Fitting a nanobody to a site-specific integrase

An arginine flanked by tyrosines marks a patch of strands and lysine-bearing loops on the target, a site-specific integrase from Gammaproteobacteria. The binder designed against this patch is a nanobody. All structures and outcomes here come from computation, not from measurement.

Target sequence: MALNHTRIINAKPREKAYKLADEKGLFLYVTPKGGTYWRMKYRFGGKEKLLALGVYPDVSLAKARDKRDESRKLLADGIDPGEYQSHEESRA

Starting nanobody: QVQLQESGGGLVQAGGSLRLSCAVSGISIGFSIMYWYRQAPGKQRELVAIILDFGITEYADSAKGRFTISRDNTKNTVYLQMDNLKPEDTAVYYCNADSDGRDYWGQGTQVTVSS

Predicted structure:
């Protein structure tokens, strides 16, 4: 269920992009060309949304979890972390 | 119901250009990973290009520098601009969407590049 470092380093590219799920909506995309991108799936205003949290390994699992937790604090306060992130800057 | 409709294929001379379109209905491409694949007769289907959510793109080595994937979320449409076409680009080109782990395919559009 929860992701760990070993699962990430052993993940091989496939013909299609796929997800390595952590918890609370955090996952890592693994792309056919070997790209690894952090995302957080969440709901706001009754809509399902997606947040970009950076690129592995520049953003480690631990840091991605910190960013997720920060975003979930905004959600708890009724703030869309996607609107906050877009206002501040764009992310890959 | 989800539909992917490719268009823009045809016959073109080597060195020419084509722009493929994939009009999508039933899902939003903004939250989908969109792909172009191709399959030539007697060959395995191969990846050509990917566009992720947030606009990150990747290309097969055979396509780099010649092909460009893009999308227009307001038209819910994905494109493949193909420049400097070669006879070996002759294939059926397929649009593919991955939305929430569900896999959707278009019917394909034929591209034929004459020498």
């Amino acid at each position: 269920m929860a992701l760990n470092h070993t699962r990430i380093i052993n993940a091989k590219p496939r013909e299609k992009a796929y997800k390595l799920a952590d918890e609370k909506g955090l996952f890592l995309y693994v792309t056919p060309k070997g790209g690894t991108y952090w995302r957080m799936k969440y709901r706001f205003g009754g809509k399902e949304k997606l947040l970009a949290l950076g690129v592995y390994p520049d953003v480690s699992l631990a840091k991605a979890r910190d960013k997720r937790d920060e975003s979930r604090k905004l959600l708890a306060d009724g703030i869309d972390p996607g609107e906050y992130q877009s206002h501040e800057e764009s992310r890959a | 119901q989800v539909q992917l409709q490719e268009s823009g294929g045809g016959l073109v001379q080597a060195g020419g250009s084509l722009r493929l379109s994939c009009a999508v209905s039933g899902i939003s491409i903004g939250f989908s990973i969109m792909y172009w694949y191709r399959q030539a007769p007697g060959k395995q289907r191969e990846l050509v290009a990917i566009i992720l959510d947030f606009g990150i793109t990747e290309y097969a080595d055979s396509a780099k520098g010649r092909f460009t994937i893009s999308r227009d979320n307001t038209k819910n449409t994905v494109y493949l601009q193909m420049d400097n076409l070669k006879p070996e680009d002759t294939a059926v080109y397929y649009c593919n969407a991955d939305s929430d782990g569900r896999d959707y395919w278009g019917q394909g559009t034929q591209v034929t590049v004459s020498s």

Residues are numbered sequentially along each chain, not by an antibody scheme. The binder's CDR2 lies across the target strands around that arginine, R39, while CDR1 and CDR3 reach target K16 in a nearby loop. Every substitution is in the binder, and each mutant is made from, and compared with, the best design so far.

What happens when F31L and L52F are made together? F31 in CDR1 grazes target E48, K49 and L50, while L52 in CDR2 rests against target T31 and Y37. Predicted affinity falls sharply. F52 meets target A17 and T31, binder D53 loses its hydrogen bond to target Y29, and binder F54 leaves target L50 and L51. CDR2 seems displaced, though this mutant alone cannot show which substitution is responsible.

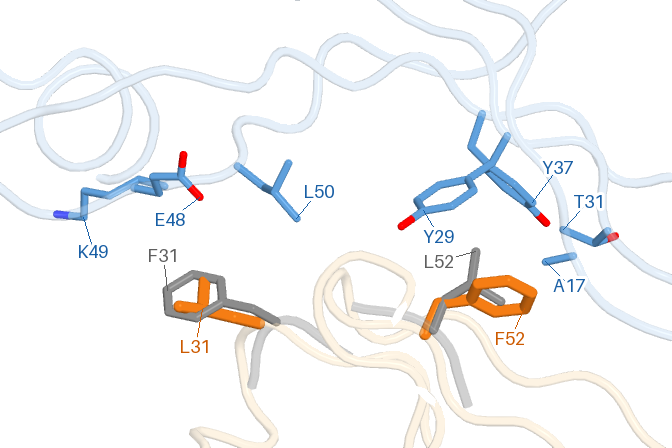
F31L and L52F near target A17, T31, Y37, E48 and L50, with old side chains gray, new ones orange and target residues blue. In every panel, a dashed line is a polar contact in that particular model; only those that persist from model to model count as bonds in the text.

What does F31L do alone, at its light contact with target E48, K49 and L50? Predicted affinity rises, and the substitution is carried forward. L31 brushes target E48 and K49, and binder L52 gains contact with target Y29. The smaller side chain may let the loops settle better, and the earlier loss now points to L52F.

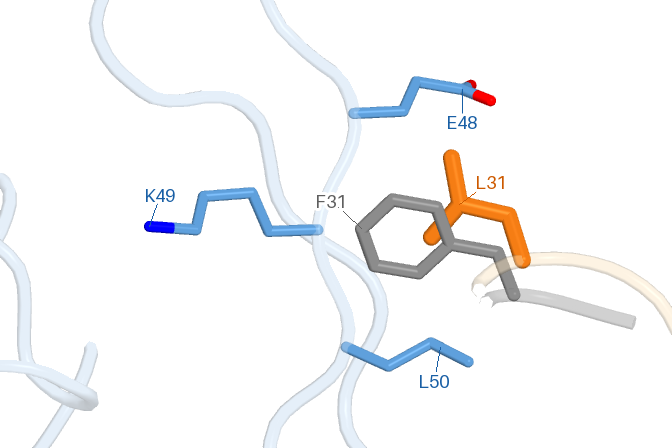
F31L beside target E48, K49 and L50.

How does L52F fare alongside T57I? L52 now touches target Y29 and T31, while T57, also in CDR2, has no lasting contact. The mutant is far inferior by the score and cannot be placed reliably on the target. The ring at 52 is again the likely cause, leaving the effect of T57I unknown.

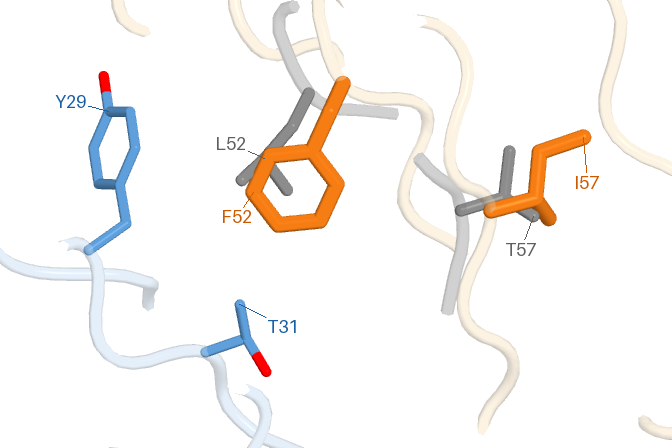
L52F and T57I with target Y29 and T31.

What follows from Y35L in CDR1? Y35 lies against target K16 and hydrogen-bonds to the backbone of target A17. Predicted affinity decreases greatly, and no dependable binding arrangement emerges. Leucine has neither the ring nor the hydroxyl, so it probably cannot replace either contact.

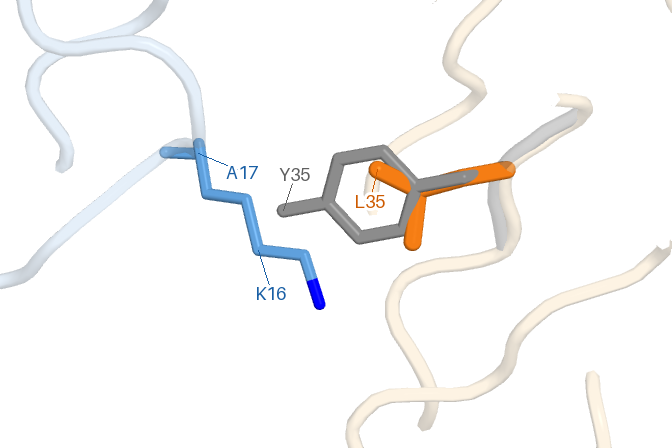
Y35L laid onto the earlier design's pose, beside target K16 and A17.

How does the polar substitution L52Q fare where leucine meets target Y29 and T31? It is expected to hurt badly. The nanobody's position becomes uncertain, perhaps because an amide is costly to shield from water between these side chains.

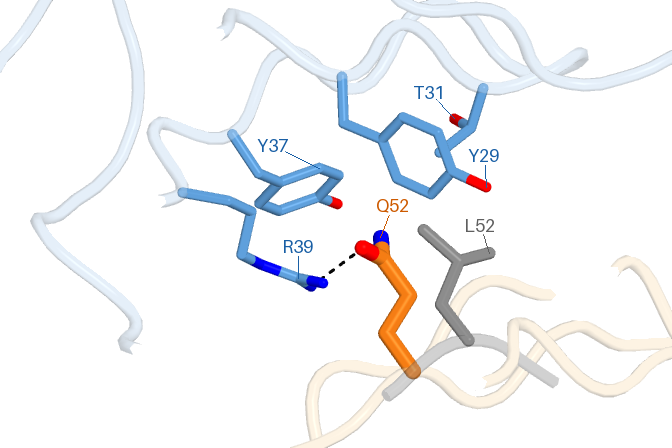
L52Q among target Y29, T31, Y37 and R39.

What about L52W, at the same contact with target Y29 and T31? Predicted affinity falls steeply, with no convincing placement of the binder. Tryptophan, like phenylalanine, is hydrophobic but probably too bulky for this space.

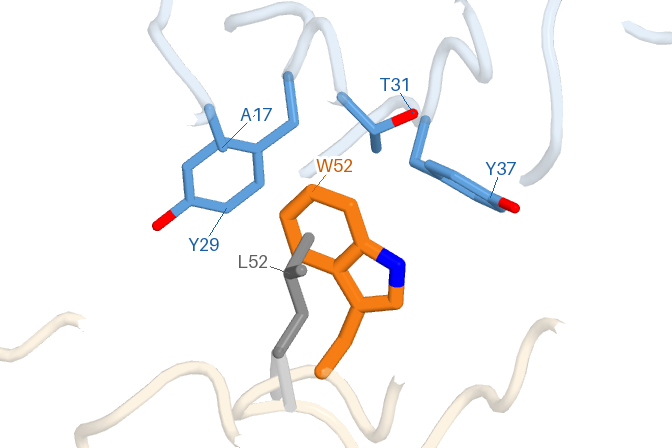
L52W among target A17, Y29, T31 and Y37.

What does N96E do in CDR3, where asparagine hydrogen-bonds to target K16? Predicted affinity is essentially unchanged, and N96 stays. E96 forms a salt bridge with the lysine, but binder D103 already supplies one, so a second acid may add little.

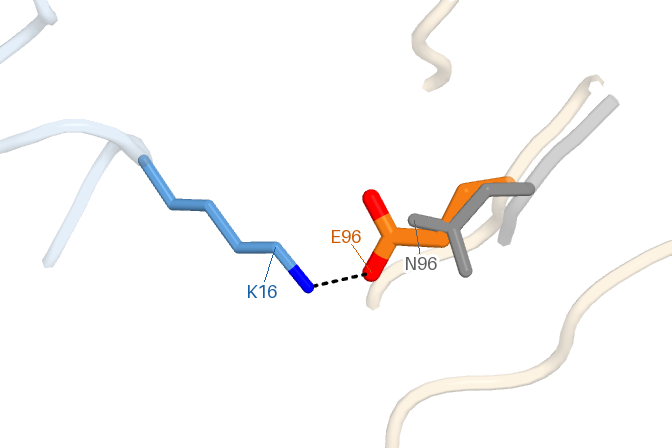
N96E next to target K16.

How does Y35Q compare with the tyrosine that holds target K16 and the A17 backbone? The modelled interface deteriorates severely. Q35 only skims K16, binder N96 loses its hydrogen bond to that lysine, and binder L52 leaves target T31. The tyrosine appears to support neighbouring contacts as well as its own.

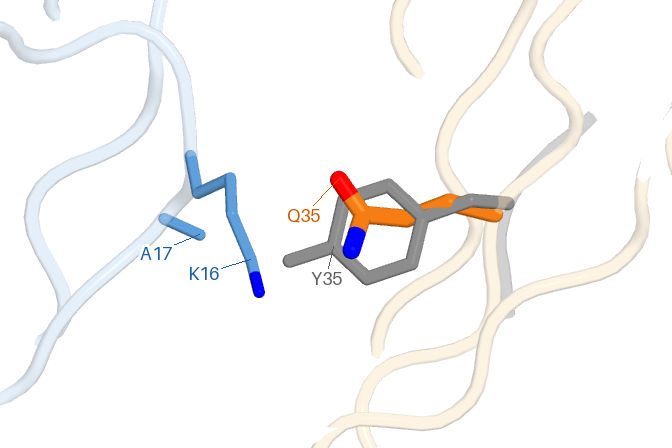
Y35Q beside target K16 and A17.

What comes of I50L in CDR2, where isoleucine sits against target P32? Predicted affinity increases, and this mutant becomes the best design so far. Leucine touches the same proline, so the contacts do not explain the gain. Moving the branch further from the backbone may simply give a better fit.

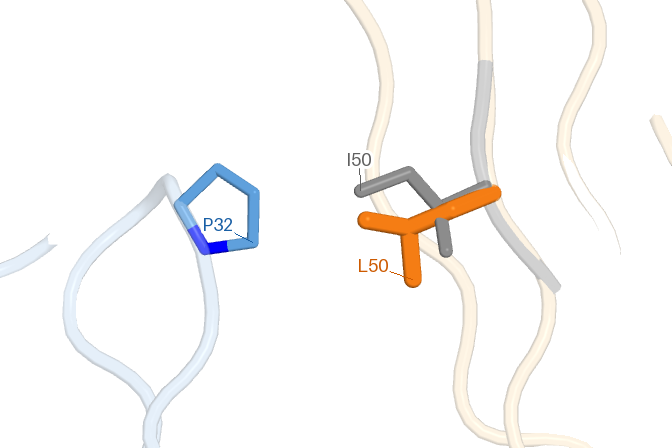
I50L against target P32.

What is the effect of L52N, with leucine now lying against target Y29 and Y37? The mutant is far inferior by the score, and its binding mode is unresolved. Asparagine is close to leucine in size, which suggests that this position needs a nonpolar side chain as well as a compact one.

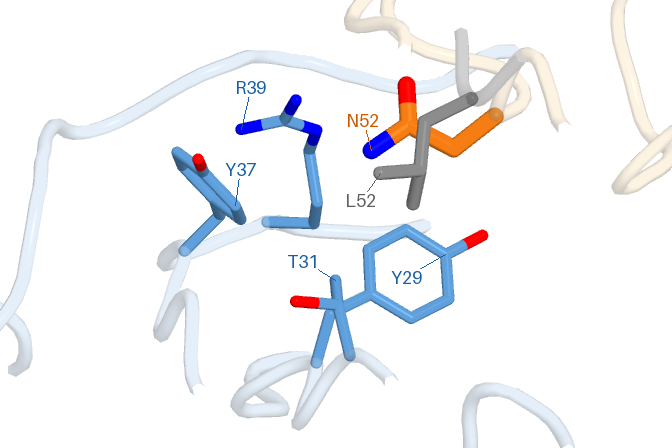
L52N laid onto the earlier design's pose, among target Y29, T31, Y37 and R39.

How do F54W and D103K act together? F54 in CDR2 covers target R39, L50, L51 and A52, and D103 in CDR3 forms a salt bridge with target K16. Predicted affinity decreases sharply, and no reliable complex is modelled. Lysine facing lysine plausibly repels, but the larger ring could also contribute.

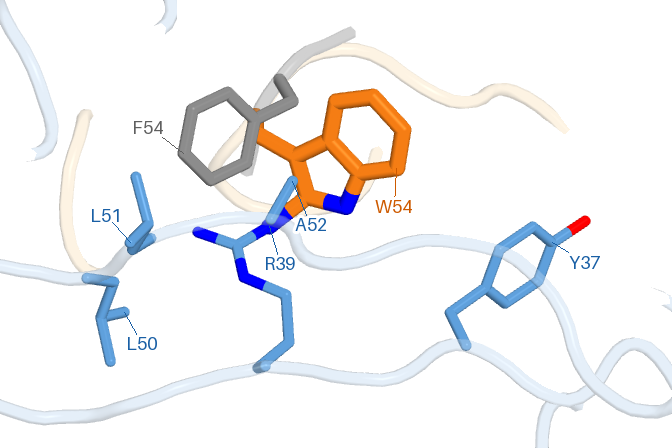
F54W with target Y37, R39, L50, L51 and A52.

What about I29F combined with I56N? I29 in CDR1 has no persistent target contact, while I56 in CDR2 leans on target Y37. The modelled interface improves, and both substitutions are kept. N56 still touches that tyrosine and adds a hydrogen bond to target R39, although binder L47 leaves target P32. F29 makes no steady contact either, so the new bond is a plausible reason, but neither substitution is tested alone.

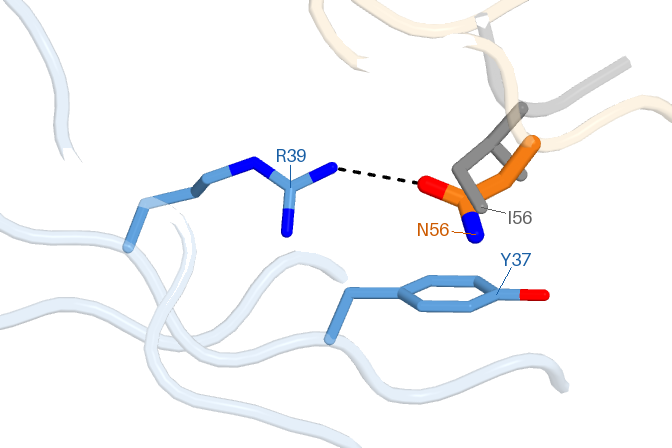
I56N beside target Y37 and R39.

What does N56G do to a design whose asparagine meets target Y37 and R39? Predicted affinity falls a long way. Glycine keeps neither contact, and binder F54 shifts from target L50 and L51 toward target Y37. New contacts with target P32 and K33 do not compensate, suggesting that a side chain at 56 helps hold CDR2 in place.

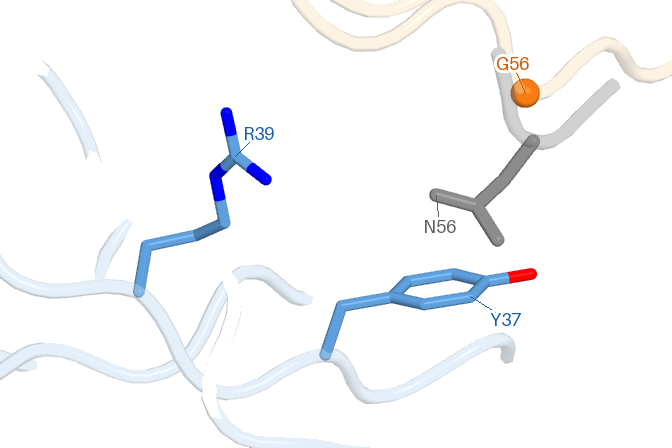
N56G beside target Y37 and R39.

How does F54W fare when paired with D100Y? F54 covers target R39 and L50 through A52, while D100 in CDR3 forms a salt bridge with target K41 but sits near the like-charged target E48. The pair is expected to hurt. W54 keeps most of the packing and hydrogen-bonds to the backbone of target L50, while Y100 touches and hydrogen-bonds to target E48. The lost salt bridge may outweigh these additions, though the two substitutions cannot be separated.

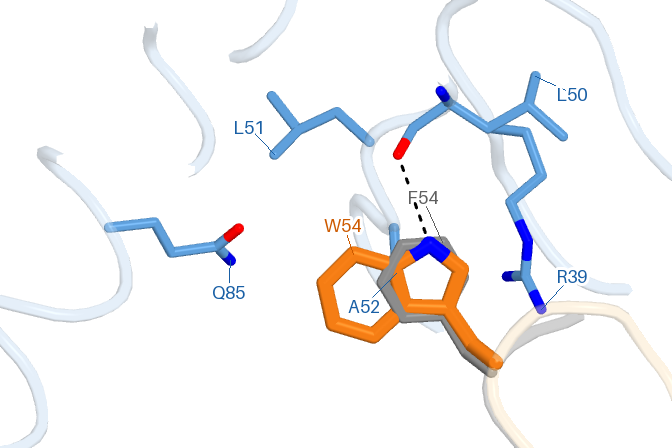
F54W with target R39, L50, L51, A52 and Q85.

What happens with I33D in CDR1, where isoleucine rests on target Y29? The modelled interface deteriorates greatly. D33 still touches the tyrosine and even hydrogen-bonds to it, but binder L52 loses target T31. Burying a charge here probably costs more than the bond repays.

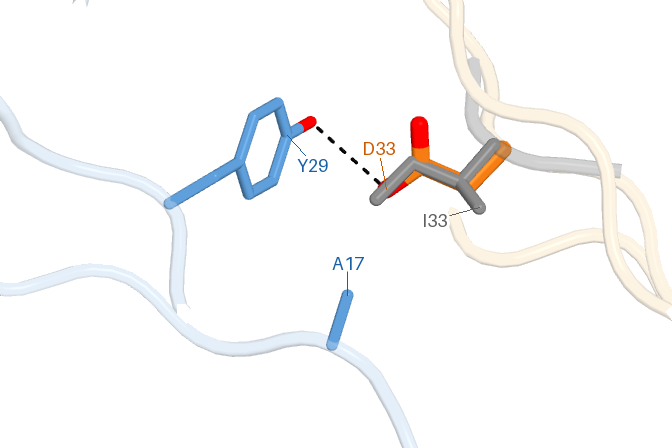
I33D near target A17 and Y29.

What does D53N change in CDR2? D53 forms a salt bridge with target R39, hydrogen-bonds to target Y29 and touches target L50. Predicted affinity decreases steeply, and the binder has no well-defined placement. Asparagine keeps roughly the same shape, so the negative charge facing R39 is probably what matters.

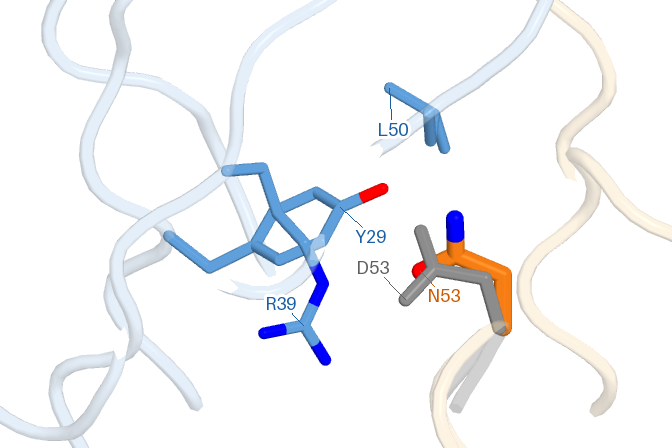
D53N laid onto the earlier design's pose, beside target Y29, R39 and L50.

How does L50Y fare where the binder's leucine meets target P32? It is far inferior by the score. Y50 spreads over target T31, P32 and K33, hydrogen-bonding to T31 and the K33 backbone. Binder E58 stops packing against T31 and gains a hydrogen bond to target Y37. The added contacts do not explain the loss, though the ring may crowd E58.

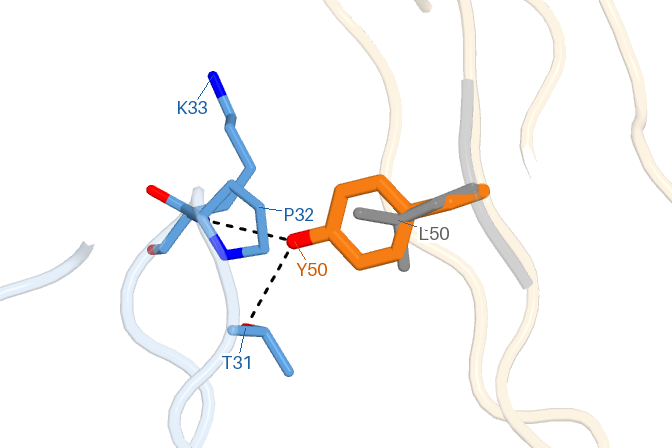
L50Y against target T31, P32 and K33.

What results from Y35S together with D103E? Y35 contacts target K16 and the A17 backbone, and D103 pairs with the same lysine. Predicted affinity falls heavily. E103 keeps the salt bridge, but S35 makes no stable contact and binder N96 loses its bond to K16. A new salt bridge from binder D100 to target K19 does not make up for this. Given the other mutants at 35, the missing tyrosine is the likelier cause.

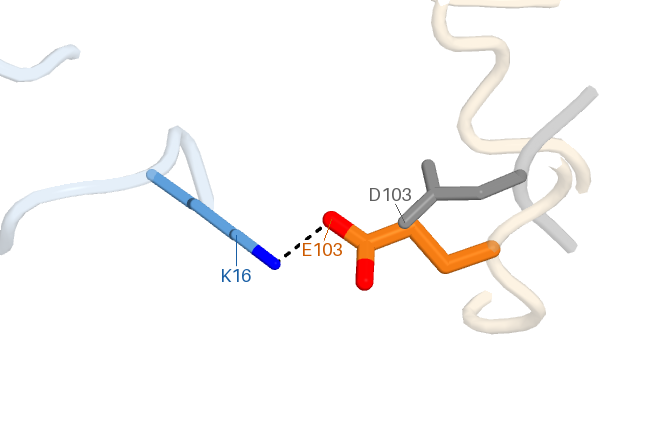
D103E next to target K16.

The best design overall carries I29F, F31L, I50L and I56N. It is far superior to the starting nanobody by the score, and its interface is predicted with confidence.

Final nanobody: QVQLQESGGGLVQAGGSLRLSCAVSGISFGLSIMYWYRQAPGKQRELVALILDFGNTEYADSAKGRFTISRDNTKNTVYLQMDNLKPEDTAVYYCNADSDGRDYWGQGTQVTVSS

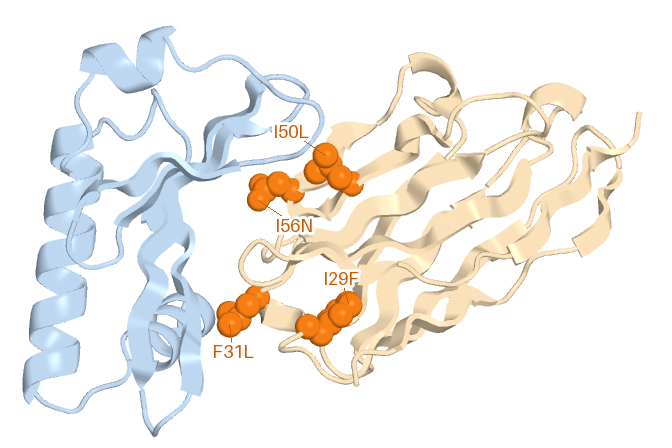
The whole final complex, with the target pale blue, the binder pale orange and the side chains that differ from the start as orange spheres.

The predictions favor a binder whose CDR2 fits closely around target R39 and its neighbouring tyrosines. That means a negative charge at binder position 53, phenylalanine at 54 and leucine at 52, where both aromatic and polar replacements fare badly. They favor a side chain at 56 that reaches target Y37, with asparagine also bonding to R39, although its gain is seen only together with F29. Leucine is preferred at binder position 50, against target P32, and at 31, against target E48 through L50.

Elsewhere, the predictions favor nonpolar isoleucine at 33 on target Y29, and tyrosine at 35 to hold target K16 and the A17 backbone. The acids at 100 and 103, facing target K41 and K16, seem worth keeping, though they are changed only in paired substitutions. The things to avoid are large rings at 50 and 52, a negative charge at 33, glycine at 56 and any loss of Y35 or D53. On this target, an extra hydrogen bond is not expected to help if it disturbs the packing around it.